The target was an anti-sigma factor from an unclassified Streptomyces, or possibly one domain of it.

Target sequence: MDVLGGLTAAPPKTVIHVEDVEPHEVAPGILRRKLPVTAYARGWLIGFAAGTEWPETDEHPTEERYFVISGEVIDGGERHGPESHVVFAPGSEHRPRTETGARMPGISMLSA

Starting nanobody, numbered sequentially along the chain: EVQLVESGGGLVQAGGSLRLSCAASGFTSDILITTWYRQAPGKEREWVAAILDNGATFYADSVKGRFTISRDNSKNTVYLQMNSLKPEDTAVYYCNVVSDGRFSSVNIYWGQGTQVTVSS

All structures and outcomes described here are computed predictions, plausible but untested by experiment.

The first mutant combined T57Y in CDR2 with F103I in CDR3 and outperformed the starting nanobody in silico. Thr57 had only grazed the target's Ala9, whereas the larger tyrosine rested against Val3 and Gly6 in its N-terminal loop. Ile103 kept the backbone hydrogen bond to target Arg32 and contacts with Val26, Trp54 and Pro55, exchanging Glu56 and Asp58 for the nonpolar Ile30. Either edit may have helped, and this mutant became the parent sequence.

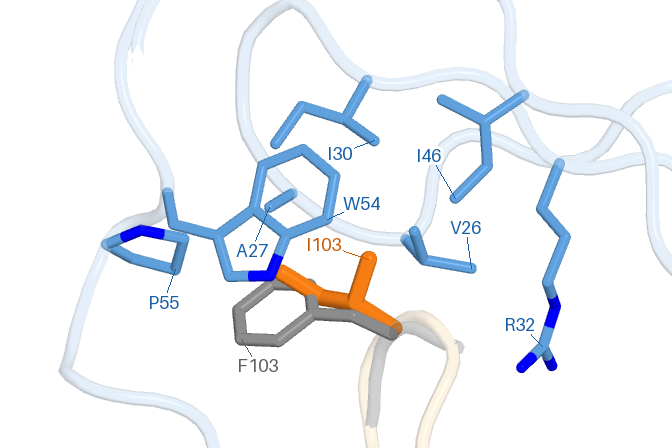
F103I, with the old side chain in gray, the new one in orange and target residues, including Val26, Ile30, Trp54 and Pro55, in blue. Dashes in these pictures mark polar contacts in a single prediction; the description keeps to bonds found in a majority of the models.

With D30E in CDR1, F58Q in CDR2 and S104T in CDR3, the next mutant outperformed the parent sequence. Glu30 preserved the salt bridge to target Lys34, while Gln58 stayed against target Ala10 but left Ala39. Like serine, Thr104 hydrogen-bonded to the target's Arg42, Ser108 and Glu64 and touched Trp44. It also reached Ile46, suggesting that its extra methyl filled nonpolar space. All three edits were carried forward.

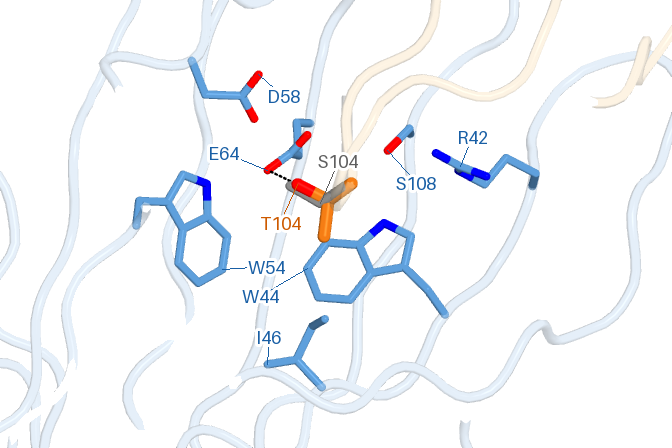
S104T among target Arg42, Trp44, Ile46, Glu64 and Ser108.

I51P and Y57F in CDR2, together with V98P in CDR3, underperformed by a wide margin. No reliable binding arrangement was predicted. In the parent sequence, Ile51 had touched target Leu7, Tyr57 had lain along the same loop, and Val98 had met target Leu110. Proline lacks a backbone NH, so the prolines may have distorted the nanobody's strands.

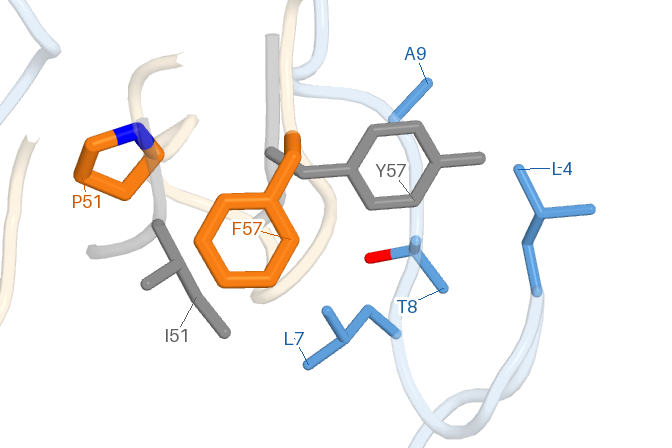
Y57F and I51P laid onto the parent's pose, near target Leu4, Leu7, Thr8 and Ala9.

The CDR3 edits G101N, T104A and V106I also underperformed badly. Ala104 touched the target's Arg32 and Trp54 but lost threonine's hydrogen bonds, and the binder's Ile103 lost its backbone bond to Arg32. Asn101 found no stable partner, and Ile106 met target Pro61 instead of Arg42. The loop had probably lost its anchoring.

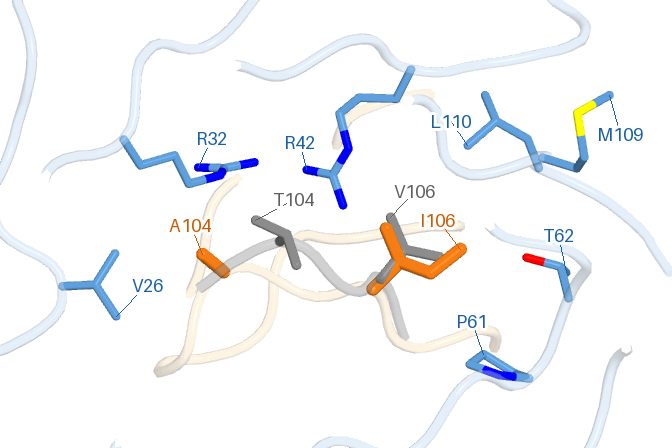
T104A and V106I near target Arg32, Arg42 and Pro61, with the old binder laid onto the new pose.

A mutant carrying G55T in CDR2 and I103V in CDR3 outperformed the parent sequence in silico. Gly55 had hardly reached the target, but Thr55 formed a backbone-to-backbone hydrogen bond with its Thr8, and framework Arg71 gained a bond to the backbone of target Gly5. Val103 gave up target Val26 and Ile30 while retaining Trp54, Pro55 and the bond to Arg32. Better pairing with the N-terminal loop may explain the gain. Both edits joined the parent sequence.

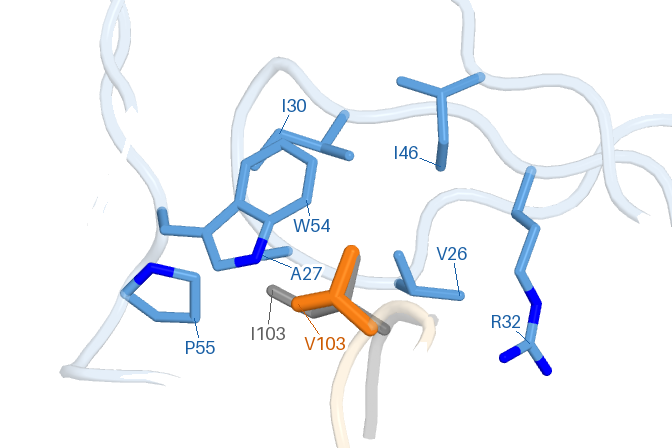
I103V beside target Val26, Ile30, Arg32, Trp54 and Pro55.

Restoring two starting residues, through Y57T and T104S, produced a mutant that underperformed severely. Thr57 kept the backbone bonds to target Thr8 and Ala10 but lost tyrosine's packing along Leu7 to Ala9. Ser104 retained its hydrogen bonds yet no longer reached target Ile46. With these polar links intact, lost nonpolar contact was a likely cause, although the binder's Asp53 also lost its salt bridge to target Lys34.

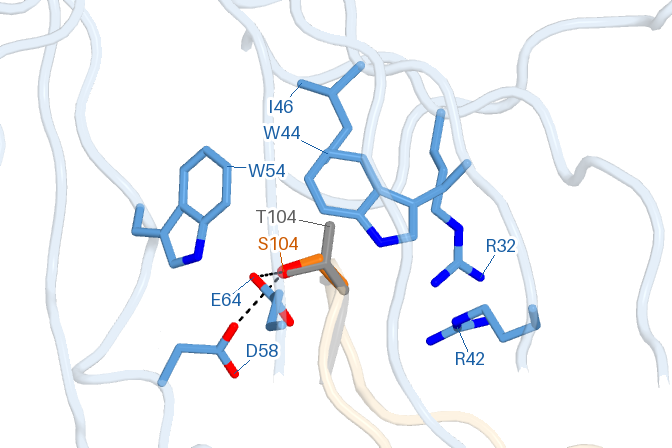
T104S with target Arg42, Trp44, Ile46, Asp58 and Glu64.

D100W and S105W, both in CDR3, heavily underperformed the parent sequence, and the complex could not be modelled with confidence. Asp100 had formed salt bridges with the target's Arg32 and Arg42, and Ser105 had hydrogen-bonded to its Asp58. Bulky, uncharged indoles were presumably poor substitutes in such polar surroundings.

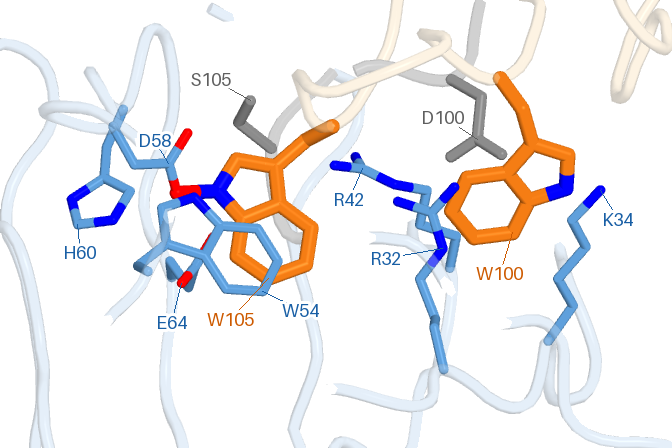
S105W and D100W near target Arg32, Lys34, Arg42 and Asp58.

The mutant with V98Y and V103L in CDR3 underperformed by a large margin. Tyr98 added a hydrogen bond to the backbone of target Leu110, and Leu103 added contact with target Ile30. Meanwhile the binder's Ile51 lost target Leu7, and its Asp53 lost target Lys34. The larger side chains may have improved local contact at the expense of CDR2's fit.

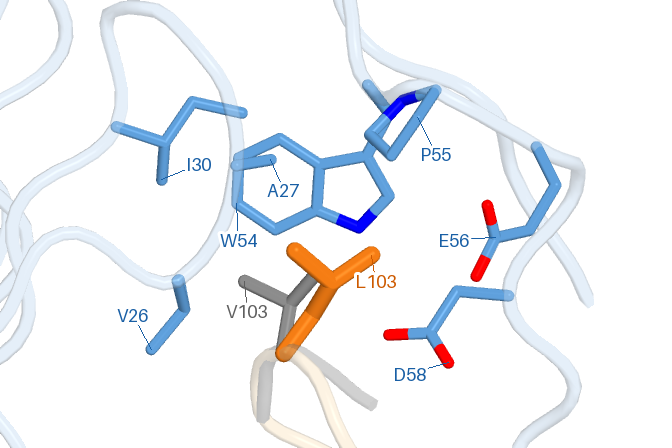
V103L beside target Ile30, Trp54 and Pro55.

E30W in CDR1, with A56W and Y57I in CDR2, greatly underperformed in silico. Trp30 could not replace glutamate's salt bridge to target Lys34. Trp56 spread from target Ala10 onto Thr8 and Pro11, while Ile57 kept its backbone bonds but, of tyrosine's packing partners, retained only Leu7. The added tryptophan surface apparently did not repay those losses.

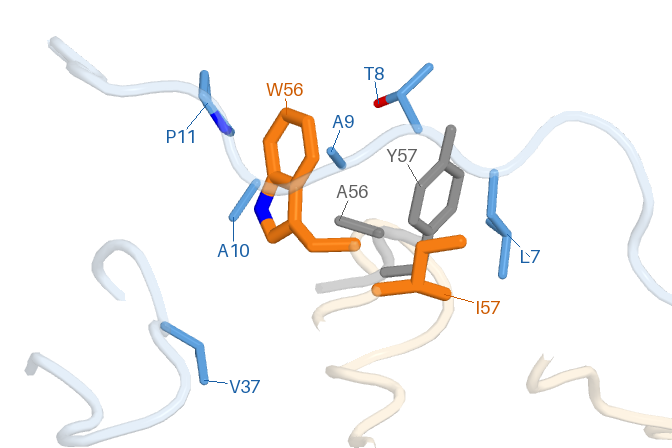
Y57I and A56W along target Leu7 to Pro11.

Next came Y57T, V103F and S105W, which together underperformed drastically. Thr57 again held its backbone bonds with less packing. Phe103 reached the target's Val26 and Ala27, while Trp105 leaned on target Asp58 instead of hydrogen-bonding to it. The binder's Asp53 and Arg71 also lost their polar links, so the damage may have been spread across the interface.

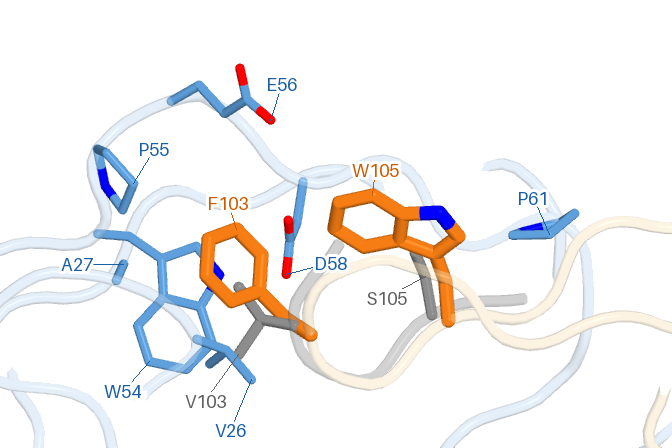
V103F and S105W near target Val26, Ala27, Trp54 and Asp58.

A mutant combining L52E in CDR2 with R102Y and S105T in CDR3 substantially underperformed the parent sequence. Glu52 kept leucine's contacts with target Thr38 and Ala39 and added a bond to the Ala39 backbone. Tyr102, however, lost arginine's salt bridge to target Glu56, and Thr105 bonded to the backbone of target Glu59 in place of Asp58. Poorer pairing with these acidic side chains could account for the result.

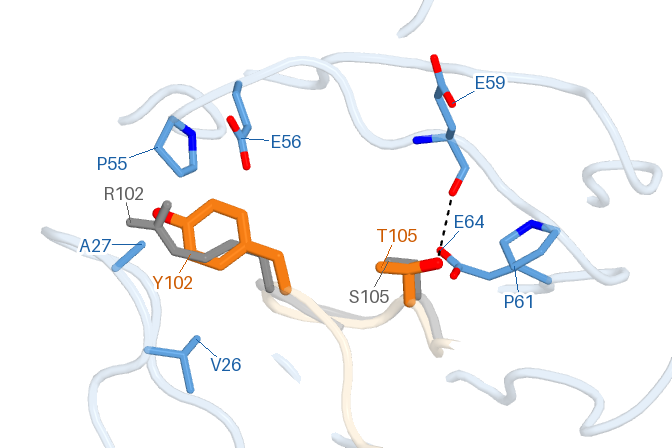
S105T and R102Y near target Pro55, Glu56 and Glu59.

T55A, Y57M and V106I underperformed as well, though less severely. In CDR2, Ala55 lost the backbone bond to target Thr8, and Met57 only brushed the loop that tyrosine had gripped. Ile106 in CDR3 gained contact with target Pro61 and Leu110, seemingly too little to compensate. Although any of these residues could form backbone bonds, their side chains appeared to influence whether those bonds held.

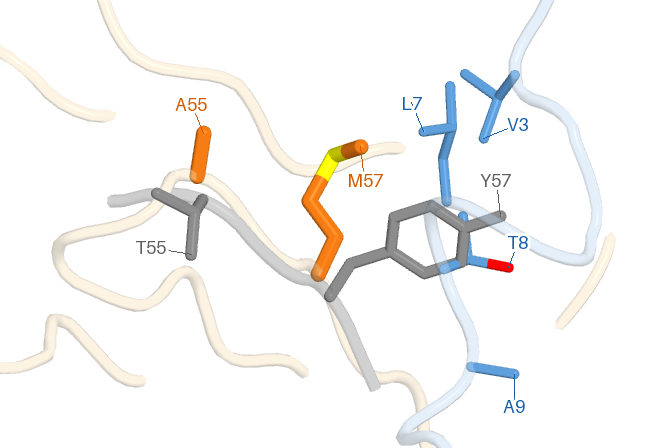
Y57M and T55A beside target Val3, Leu7, Thr8 and Ala9.

The pairing of E30S in CDR1 and N54F in CDR2 underperformed the parent sequence. Short, neutral Ser30 lost the salt bridge to target Lys34. The binder's Asp53 lost its own bridge to that lysine, though Asp100 gained one. Phe54, like asparagine, scarcely met target Leu7, so it probably offered little in return.

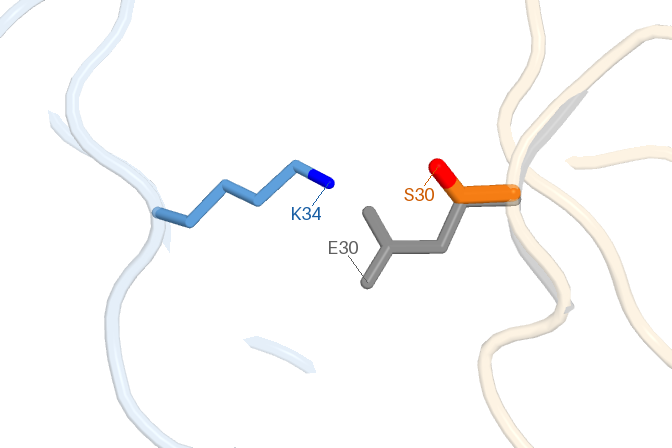
E30S next to target Lys34.

I33H in CDR1, D53G in CDR2 and R102K in CDR3 gave a mutant that strongly underperformed. His33 kept isoleucine's contacts with target Ala39 and Leu110, but brought a polar ring to nonpolar partners. Gly53 lost the salt bridge to target Lys34 and most contact with Val37. Lys102 still paired with target Glu56 but left Pro55. Any of these changes could have contributed.

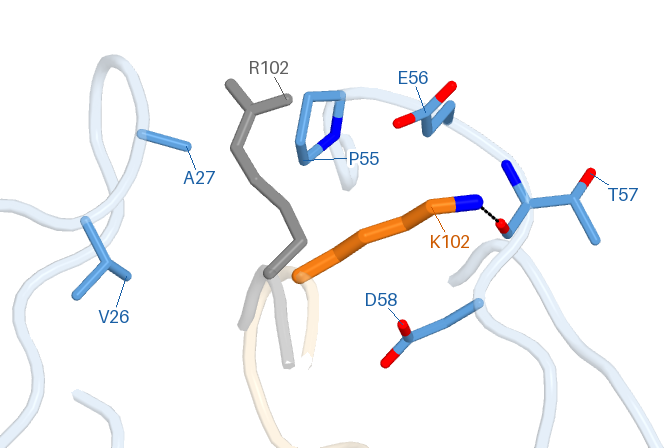
R102K near target Pro55, Glu56 and Thr57.

With I51L and L52A in CDR2 and G101D in CDR3, the mutant underperformed dramatically in silico. Leu51 still met target Leu7, whereas the shorter Ala52 kept target Thr38 but lost Ala39. Replacing glycine with Asp101 put a negative charge near the target's Asp58. Repulsion there may explain why the binder's Arg102 and Val103 both lost contact with target Pro55.

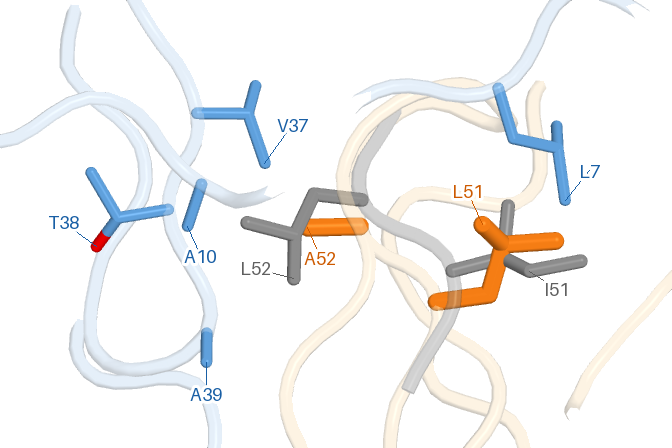
L52A and I51L near target Leu7, Thr38 and Ala39.

The CDR3 edits T104D and I108F underperformed by a wide margin. Phe108 settled against the target's Pro61, Thr62 and Leu110, which isoleucine had only skimmed. Asp104 made new hydrogen bonds to target Trp54 and His94, but lost Ile46 and sat close to the acidic Asp58 and Glu64. The clash of like charges plausibly outweighed the gains.

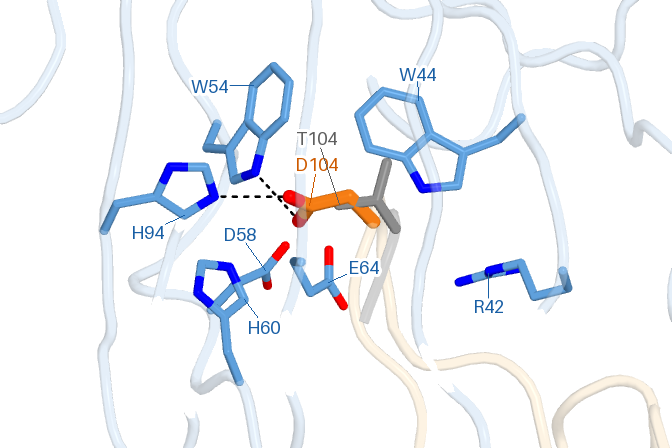
T104D among target Trp54, Asp58, Glu64 and His94.

When T104S was combined with I108R, the mutant severely underperformed the parent sequence. The binder shifted on the target, and Ser104 kept only its hydrogen bond to target Asp58. Arg108 found no firm partner. Serine had held the full set of bonds in earlier designs, so the arginine may have contributed to the shift.

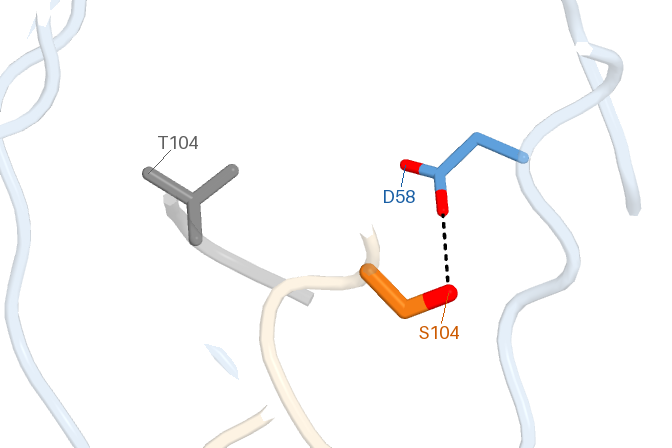
T104S and target Asp58, with the old binder laid onto the new pose.

I51G and L52I in CDR2, plus V106R in CDR3, underperformed heavily and yielded no dependable model of the complex. Glycine removed the side chain that had touched target Leu7, and Ile52 changed the branching beside target Thr38 and Ala39. Arg106 introduced a positive charge where valine had lain near target Arg42. Without a trustworthy structure, the cause remained open.

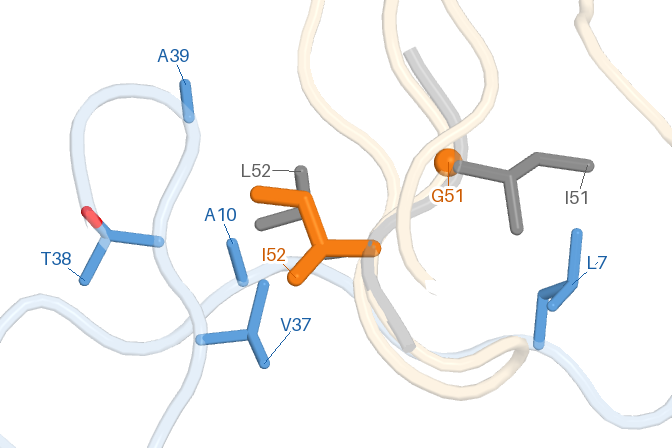
L52I and I51G laid onto the parent's pose, near target Leu7, Thr38 and Ala39.

The mutant carrying Y57T and V103G greatly underperformed in silico. Thr57 lost tyrosine's packing and the backbone bond to target Ala10. Gly103 still bonded to target Arg32 but had no side chain to rest against Trp54 and Pro55. Backbone bonding alone seemed insufficient.

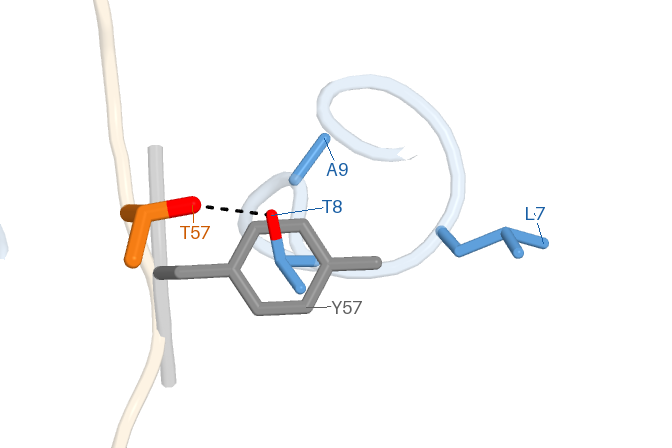
Y57T beside target Leu7, Thr8 and Ala9.

The best design was the fifth mutant, which far outperformed the starting nanobody in silico and had a confidently predicted interface. It carried D30E, G55T, T57Y, F58Q, F103V and S104T.

Final sequence: EVQLVESGGGLVQAGGSLRLSCAASGFTSEILITTWYRQAPGKEREWVAAILDNTAYQYADSVKGRFTISRDNSKNTVYLQMNSLKPEDTAVYYCNVVSDGRVTSVNIYWGQGTQVTVSS

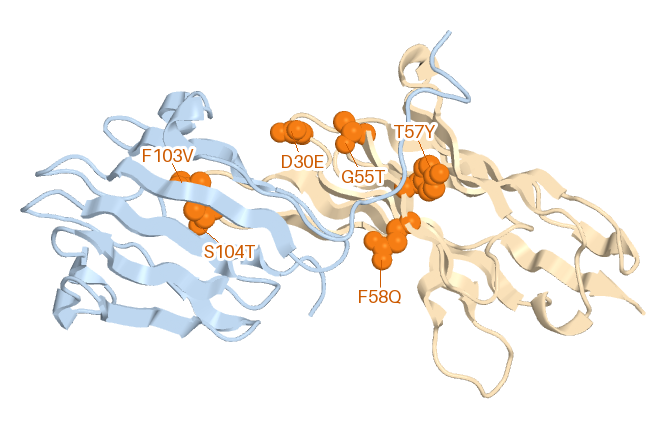
The final complex, with the target in pale blue, the binder in pale orange and side chains that differ from the start as orange spheres.

The predictions favored a binder with two main anchors, although every mutant combined edits and individual preferences remained inferences. In CDR2, Thr55 and Tyr57 paired with the backbone of the target's N-terminal loop, with tyrosine supplying broad packing and Ile51 meeting target Leu7. In CDR3, the favored residues were a compact, branched Val103 against target Trp54 and Pro55, a neutral Thr104 offering both a hydroxyl and a methyl, and a small, polar Ser105 beside target Asp58.

Around these anchors, the predictions favored complementary charges: acidic binder residues at 30 and 53 for target Lys34, Asp100 for target Arg32 and Arg42, and Arg102 for target Glu56. Aliphatic side chains at binder positions 33, 52 and 98 covered the target's Ala39 and Leu110. They disfavored mutants that put acids near target Asp58 and Glu64, replaced Tyr57 or Thr104, enlarged Ser105, traded salt bridges for aromatic bulk, or introduced proline at 51 and 98.